# Mutating a minibinder against an enoyl-CoA hydratase-related protein

The target is an enoyl-CoA hydratase-related protein from Pseudonocardiaceae.

Target sequence: LGGGLQIALGADIRIVSPDAVLSVFEIRWGLIPDMTGTQVLPELVGRERAKELTFTGRKVGGEEAVAIGLASRLDPEPRKVALELAREIAGFNPHAVRAAKRLLDSSGRVPVAEQLAAEQTEIGALIGSDNQREAVSASFANRAPRFQD

Starting binder, our first reference: DDDDNIITIVRPDGEPVEIDIDEVLDDPDALEEVEEILAELGNIGVVPADDEDNGMVRIAILPDSNGIVPIIDLFPDGTVRLSVN

Structure prediction before any mutation:
Amino acid sequence: LGGGLQIALGADIRIVSPDAVLSVFEIRWGLIPDMTGTQVLPELVGRERAKELTFTGRKVGGEEAVAIGLASRLDPEPRKVALELAREIAGFNPHAVRAAKRLLDSSGRVPVAEQLAAEQTEIGALIGSDNQREAVSASFANRAPRFQD
Amino acid sequence: DDDDNIITIVRPDGEPVEIDIDEVLDDPDALEEVEEILAELGNIGVVPADDEDNGMVRIAILPDSNGIVPIIDLFPDGTVRLSVN
């Protein structure tokens, strides 16, 4: 059951229940976090806290996870909340969602000029596209949009 | 658009279970059934085969005392895959 936090760190969004128990417990086995743990954790909680959590292997609960940035939402029914969030995101232009994800994933990891150029390229591909026009049309008509993937 | 909102629950030995996400969210009995299936998967420690494409958006639920991480993958066609780590 080890590595659960590392797997969750690879997700785009994290939700937590009040009874969650999290740990970077690799140190207890004389190991370091693998996968993306040493890259993503400091981006979420800051370098100092990432070190403190990693060095100590201490347990983190659900309220603290939200407070320090490991999760965006605390809820006693996290699966239901996650499904509601997925449905909400599914209602938006999937090309725009994927473009935003690419840009957000690269932010802070590439030179700023490269990031800004990619942003302009992504925006240029979306404006006037069939899905972008559908998003606007559906909004003015007060109806659910129908997107092409 | 209802076809775009399908939840697929990945099983190691059986056919995937496909459910309409709106039906799950609007019907407490359907939601409970999905949660029971996910709990059974977590209790036996089943980890679905790794897919090359995690879809469009991945939402994870941070592990509890059992160490299980439910994973929800949203795909560009609006379908959703439910699995555990």
């Amino acid at each position: 059951l080890g590595g659960g936090l590392q797997i969750a760190l690879g997700a785009d969004i994290r939700i937590v229940s009040p009874d969650a128990v999290l740990s970077v417990f690799e140190i207890r086995w004389g190991l370091i976090p693998d996968m993306t743990g040493t890259q993503v954790l400091p981006e979420l909680v800051g370098r100092e806290r990432a070190k403190e959590l990693t060095f100590t292997g201490r347990k983190v609960g659900g309220e603290e996870a939200v407070a320090i940035g490991l999760a965006s939402r605390l809820d006693p029914e996290p699966r239901k909340v996650a499904l509601e969030l997925a449905r909400e995101i599914a209602g938006f232009n999937p090309h725009a969602v994927r473009a935003a994800k690419r840009l957000l994933d690269s932010s802070g990891r590439v030179p700023v000029a490269e990031q800004l150029a990619a942003e302009q390229t992504e925006i240029g591909a979306l404006i006037g596209s069939d899905n972008q026009r559908e998003a606007v049309s559906a909004s003015f008509a007060n109806r659910a949009p129908r997107f092409q993937d | 658009d209802d076809d775009d909102n399908i939840i697929t629950i990945v099983r190691p030995d059986g056919e995937p279970v496909e459910i309409d996400i709106d039906e799950v969210l609007d019907d407490p009995d359907a939601l409970e059934e999905v949660e029971e299936i996910l709990a059974e998967l977590g209790n036996i420690g089943v980890v679905p085969a790794d897919d090359e494409d995690n879809g469009m958006v991945r939402i994870a639920i941070l592990p509890d005392s059992n160490g299980i991480v439910p994973i929800i993958d949203l795909f560009p066609d609006g379908t959703v895959r439910l699995s555990v780590n």

All structures and binding outcomes here are computed predictions, untested by experiment.

1. Does changing the binder's isoleucine 7 to leucine and glycine 78 to tyrosine reduce predicted affinity? Result: Yes, sharply. In the reference, Ile7 rests against the target's Leu83 and Gly78 grazes its Ala90. The mutant cannot be placed reliably on the target. Tyrosine may be too bulky for glycine's spot, but either mutation could be responsible.

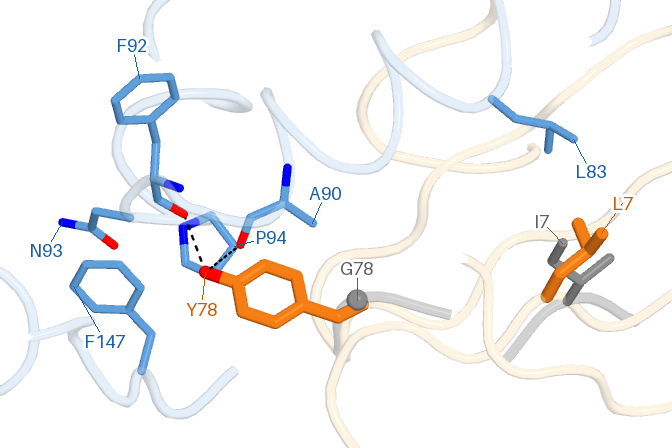
Isoleucine 7 to leucine and glycine 78 to tyrosine near target Leu83 and Ala90, with old side chains gray, new ones orange and target residues blue. In every panel, a dashed line is a polar contact in that particular model; the text counts only contacts that most of the models share.

2. With leucine 62 to aspartate and proline 63 to serine, is binding predicted to be tighter or looser? Result: Much looser. The binder's Leu62 lies against target Arg14, Val16, Leu22 and Leu70, and Pro63 also meets Leu22. The mutant has no dependable docked position, plausibly because polar side chains suit this largely greasy patch poorly.

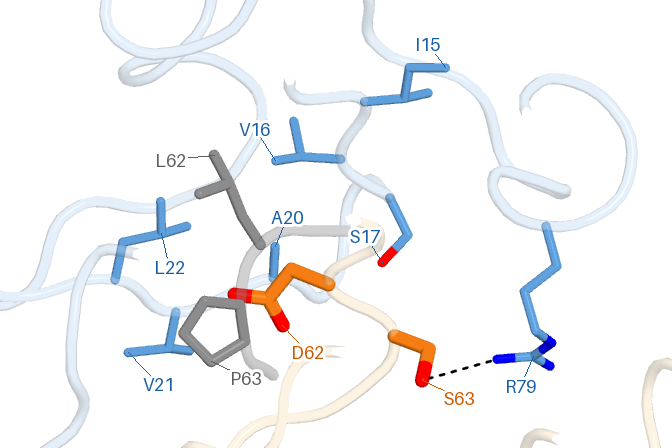
Leucine 62 to aspartate and proline 63 to serine, near target Val16, Val21 and Leu22.

3. What's the likely effect of glycine 67 to glutamate and leucine 74 to isoleucine? Result: Likely a gain in binding. Loop residue Gly67 had no lasting contact, whereas Glu67 hydrogen-bonds to the backbone of target Gly4. Ile74 keeps leucine's hydrophobic contacts with target Ile89 and Ala90 and adds Ala86. The binder's Leu62 and Pro63 also gain hydrogen bonds to target Ser17. Either mutation could be helping, and this mutant becomes the reference.

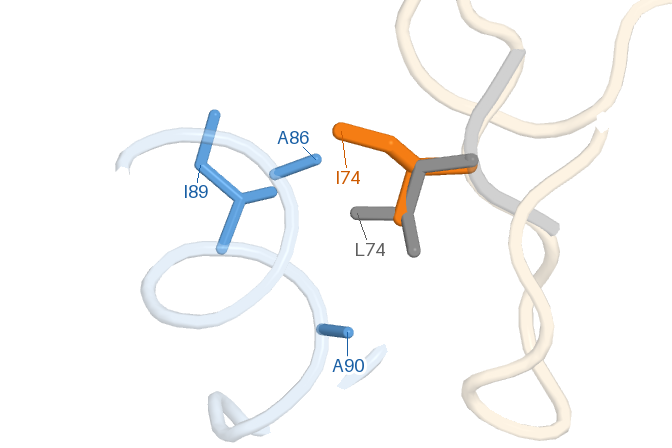
Leucine 74 to isoleucine, beside target Ala86, Ile89 and Ala90.

4. Does the mutant with isoleucine 7 to asparagine and arginine 58 to histidine retain less predicted affinity? Result: Yes, far less. Polar Asn7 gives up isoleucine's contact with target Leu83. His58 preserves arginine's contact with target Ala11 and its hydrogen bonds to Asp12 and Ile13. The lost hydrophobic contact is the visible suspect, though removing a positive charge near target Asp12 may also matter.

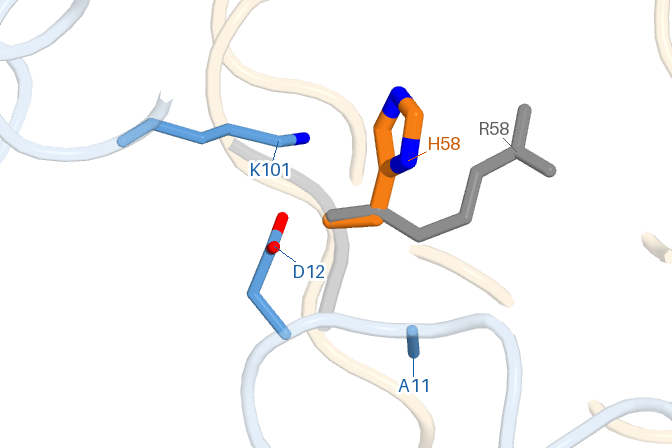
Arginine 58 to histidine, near target Ala11 and Asp12.

5. Do glutamate 35 to serine and arginine 58 to asparagine make a stronger binder? Result: No, it is predicted to be weaker. Glu35, on the binder's second helix, leans against target Arg79, which the short serine scarcely reaches. Asn58 keeps arginine's contacts. Each mutation removes a charge near an opposite one on the target, which might explain the loss.

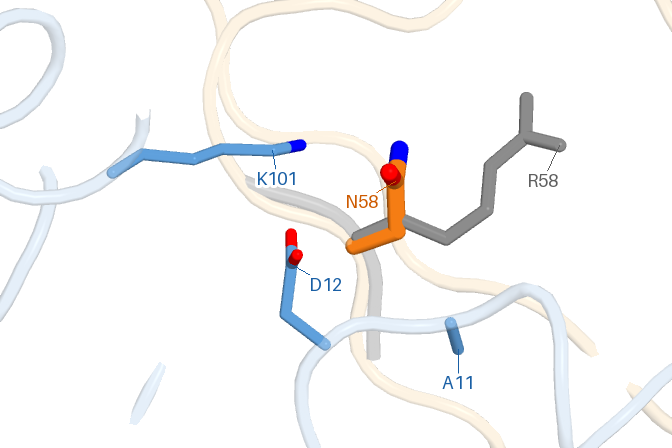
Arginine 58 to asparagine, near target Ala11 and Asp12.

6. How do alanine 60 to isoleucine and glycine 78 to arginine affect the modelled bound state? Result: It is greatly destabilised. Ile60 extends alanine's contact with target Ala8 to Ile7 and Ala11, and Arg78 reaches target Phe147. Meanwhile, the binder's Val69 loses target Gly4 and Ile7, and Leu62 loses Arg14. Added bulk may be nudging neighbours out of place. Both mutants that replace Gly78 fare badly, though neither isolates it.

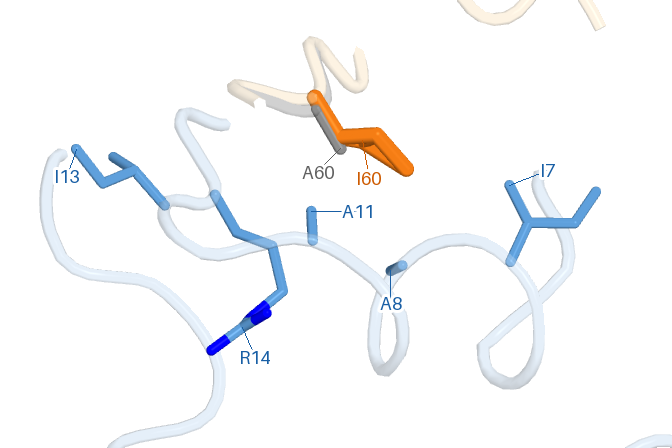
Alanine 60 to isoleucine, beside target Ile7, Ala8 and Ala11.

7. Does changing leucine 62 to tryptophan and isoleucine 72 to valine reduce predicted affinity? Result: No, it seems steady. Trp62 keeps leucine's contacts and adds target Ala20. Ile72 sat firmly against target Ala82 and Leu83, which the shorter valine only brushes. A gain may offset a loss, or both may matter little. The reference stays.

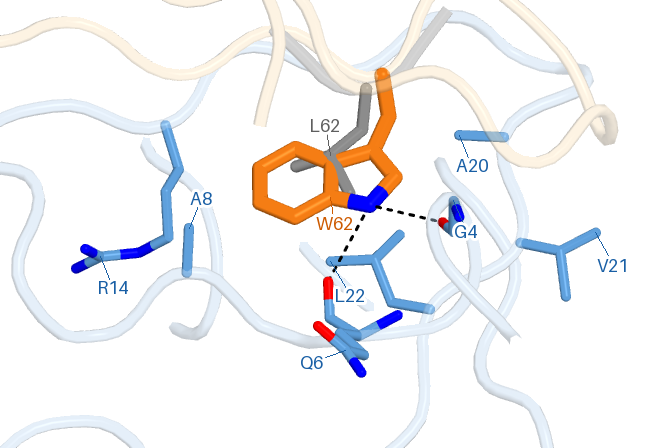
Leucine 62 to tryptophan, near target Ala8, Arg14, Ala20 and Leu22.

8. Is the leucine 31 to tyrosine mutant expected to bind more tightly or more loosely? Result: Neither; it is predicted to bind about as well. Tyr31, on the second helix, keeps leucine's contact with target Lys80 and adds a hydrogen bond to its backbone. The binder's Glu35 also gains a salt bridge to target Arg79. Such polar bonds may earn little because they replace bonds to water. The mutation is not kept.

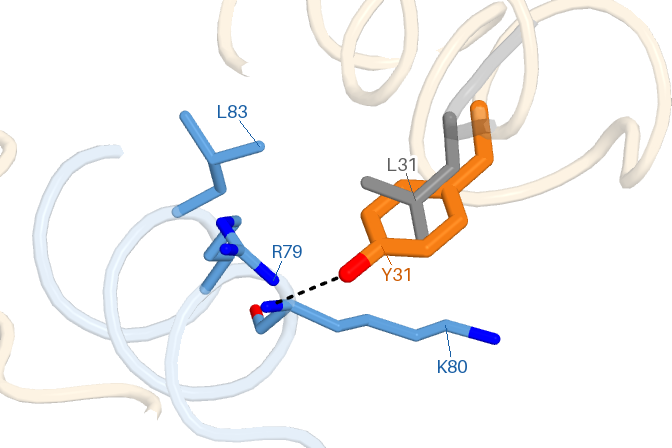
Leucine 31 to tyrosine, near target Arg79, Lys80 and Leu83.

9. What's the likely effect of valine 57 to phenylalanine and proline 70 to glutamate? Result: Binding likely improves. Val57, on the binder's third strand, met only target Ile89, while the larger ring also covers Asp12 and Ile13. Pro70 merely skimmed target Arg79, but Glu70 lies against it and forms a salt bridge. Fuller packing and paired charges could both contribute. This is the new reference.

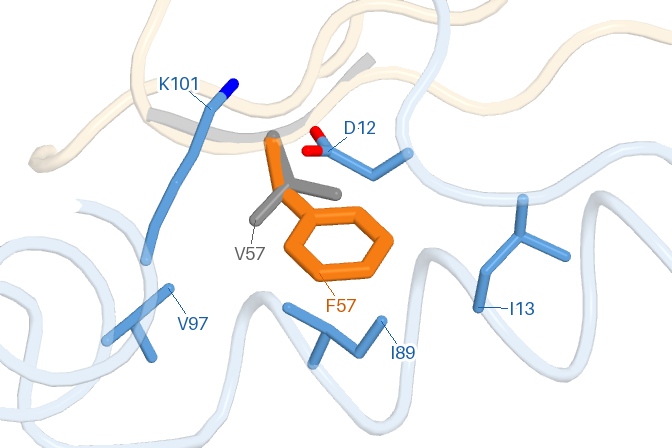
Valine 57 to phenylalanine, beside target Asp12, Ile13 and Ile89.

10. Does the mutant with leucine 62 to tyrosine and glutamate 70 to arginine retain less predicted affinity? Result: Yes, it retains less. Tyr62 keeps leucine's contacts and adds target Arg14. Arg70 replaces the salt bridge with a positive charge close to target Arg79. Repulsion is the likelier cause, even though the binder's Glu67 now pairs with that target arginine.

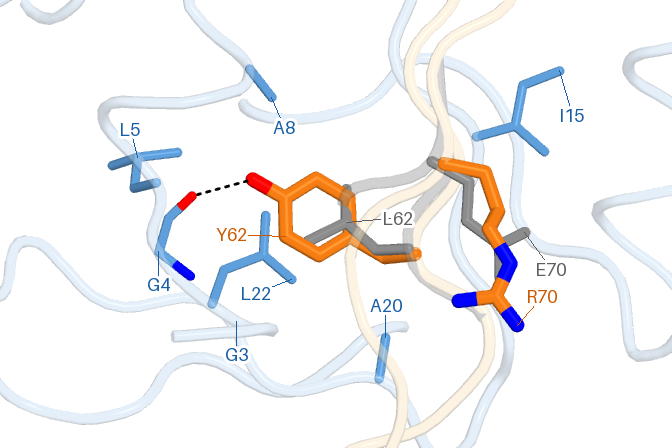
Leucine 62 to tyrosine and glutamate 70 to arginine, with target Ala8, Ile15 and Leu22 drawn.

11. Do phenylalanine 57 to threonine and arginine 58 to valine make a stronger binder? Result: No, the prediction is much weaker. In the reference, Phe57 covers target Asp12, Ile13 and Ile89, while Arg58 hydrogen-bonds to Asp12 and Ile13. The mutant finds no trustworthy binding position. Shrinking both neighbours may leave this end of the strand poorly anchored.

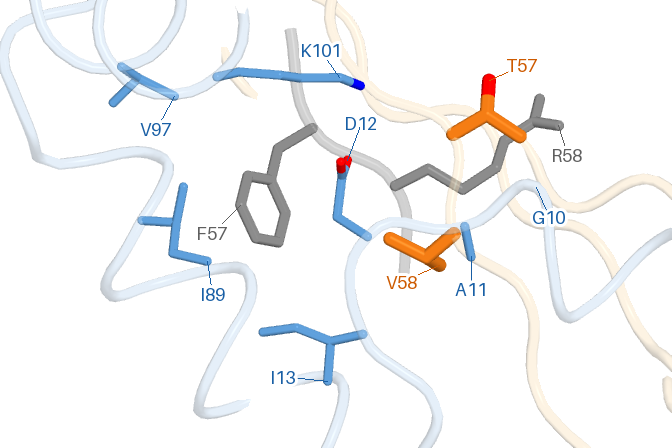
Phenylalanine 57 to threonine and arginine 58 to valine, laid onto the reference pose near target Asp12, Ile13 and Ile89.

12. How do arginine 58 to tyrosine and proline 76 to glutamate affect the modelled bound state? Result: It is strongly destabilised, and the binder docks differently. Tyr58 lies against target Ile7, Ala11 and Arg14, without the backbone hydrogen bonds to Asp12 and Ile13. Pro76 touched target Pro94 and Asp149, but Glu76 holds no consistent contact. Disrupted strand pairing could be to blame, as could an acid introduced near target Asp149.

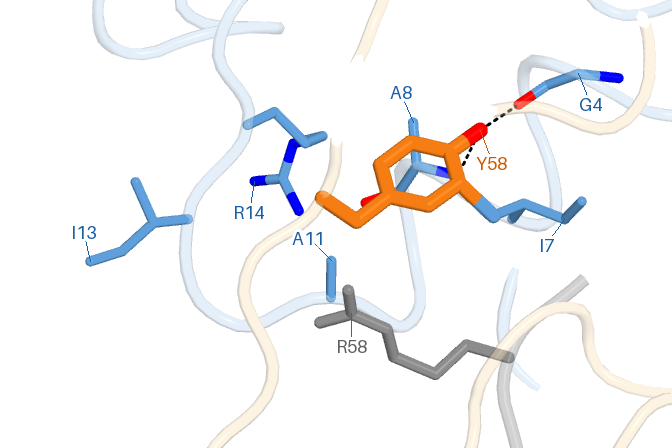
Arginine 58 to tyrosine, with the old binder laid onto the new pose near target Ile7, Ala11 and Arg14.

13. Does changing valine 47 to aspartate and alanine 60 to valine reduce predicted affinity? Result: No, it seems to increase. Loop position 47 has no stable target contact before or after. Val60 keeps alanine's backbone hydrogen bonds and its contact with target Ala8, and adds Ala11 and Arg14. Valine may fill a space that isoleucine overfills, though neither is tested alone. Both mutations enter the reference.

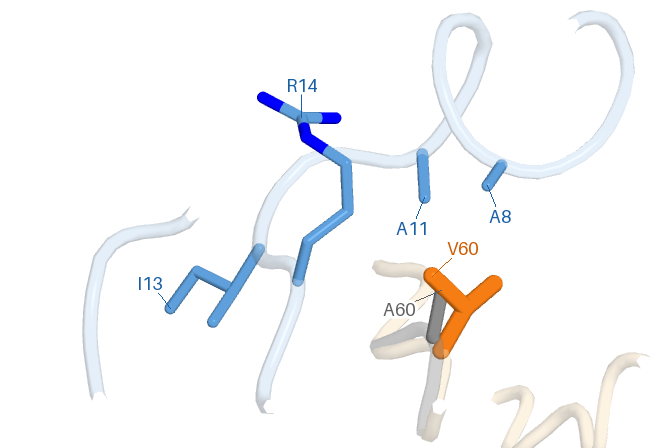
Alanine 60 to valine, beside target Ala8, Ala11 and Arg14.

14. With phenylalanine 57 to valine and leucine 82 to glutamate, is binding predicted to be tighter or looser? Result: Far looser. The mutant loses the ring covering target Asp12, Ile13 and Ile89, charges a binder position that touched target Leu83, and cannot be docked with confidence. Earlier references docked with Val57, so suspicion falls more on Glu82 or the combination.

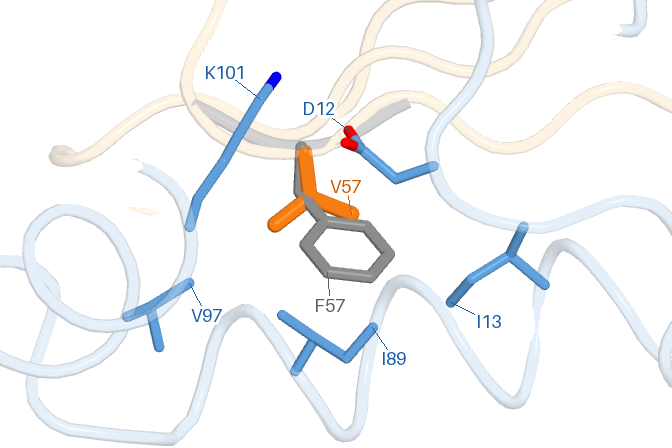
Phenylalanine 57 to valine, near target Asp12, Ile13 and Ile89.

15. What's the likely effect of asparagine 5 to histidine? Result: Likely a gain in binding. Asn5, in a loop near the binder's start, hydrogen-bonds to target Arg87. His5 keeps that bond and also nestles against Arg87 and Ala90. This lone mutation earns the credit, probably because its ring adds packing while remaining polar. It joins the reference.

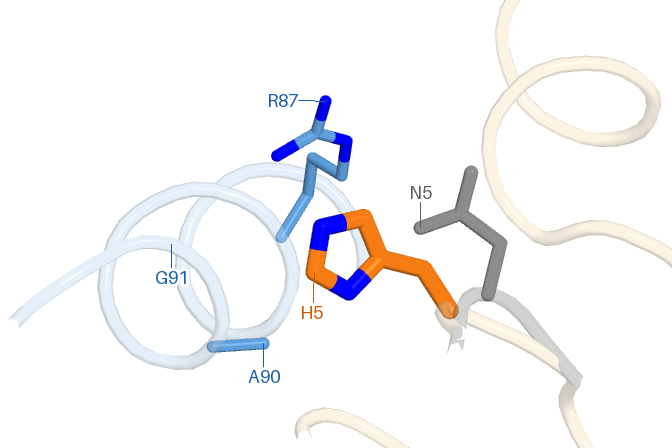
Asparagine 5 to histidine, beside target Arg87 and Ala90.

16. Does the mutant with glutamate 35 to tyrosine and isoleucine 61 to valine retain less predicted affinity? Result: No, about the same. Tyr35 lies against target Arg79 as glutamate did, hinting that reach matters more than charge here. Val61 keeps isoleucine's contacts with target Pro78 and Arg79 but loses Ala82. The reference is unchanged.

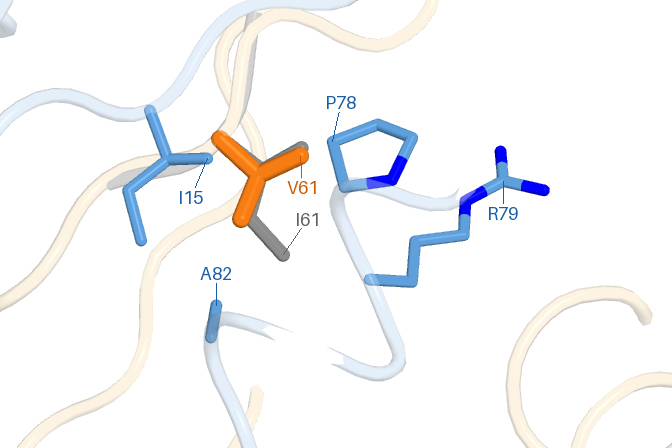
Isoleucine 61 to valine, near target Pro78, Arg79 and Ala82.

17. Do methionine 56 to isoleucine and leucine 62 to phenylalanine make a stronger binder? Result: No, predicted binding is much the same. Ile56 meets target Pro94, Val97 and Arg98, just as methionine did. Phe62 adds target Gly4 and Leu5 to leucine's contacts without evident benefit, suggesting leucine already suffices. Neither mutation is kept.

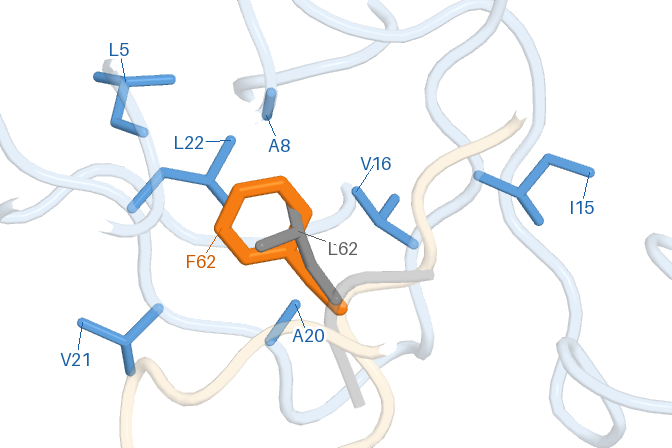
Leucine 62 to phenylalanine, near target Leu5, Ala8, Val16 and Leu22.

The best design is mutant 15, predicted to bind far better than the start, with a confidently modelled interface. It carries His5, Asp47, Phe57, Val60, Glu67, Glu70 and Ile74.

Final sequence: DDDDHIITIVRPDGEPVEIDIDEVLDDPDALEEVEEILAELGNIGVDPADDEDNGMFRIVILPDSNEIVEIIDIFPDGTVRLSVN

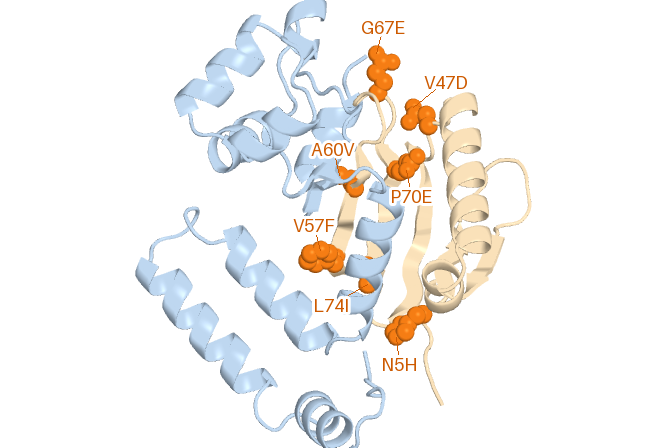
The final complex, with the target pale blue, the binder pale orange and side chains that differ from the start as orange spheres.

So what does this target want? The predictions favor a binder strand, residues 56 to 62, that pairs its backbone with target Asp12, Ile13, Ile15 and Ser17. Along it, they favor phenylalanine at 57, arginine at 58, valine at 60 and hydrophobic residues at 56, 59, 61 and 62, where 62 accepts leucine or a large ring.

Against the target helix running from Pro78 to Ala90, they favor hydrophobic side chains at binder positions 7, 21, 25, 72, 74 and 82. That helix's arginines are met by polar partners: Glu70 for target Arg79, and His5 and Asp22 for target Arg87.

Most warnings come from paired mutations, so they are tentative. The predictions disfavor replacing the binder's Arg58, enlarging Gly78, going beyond valine's size at 60, placing a positive charge at 70, and putting polar or acidic side chains at 7, 62 or 82.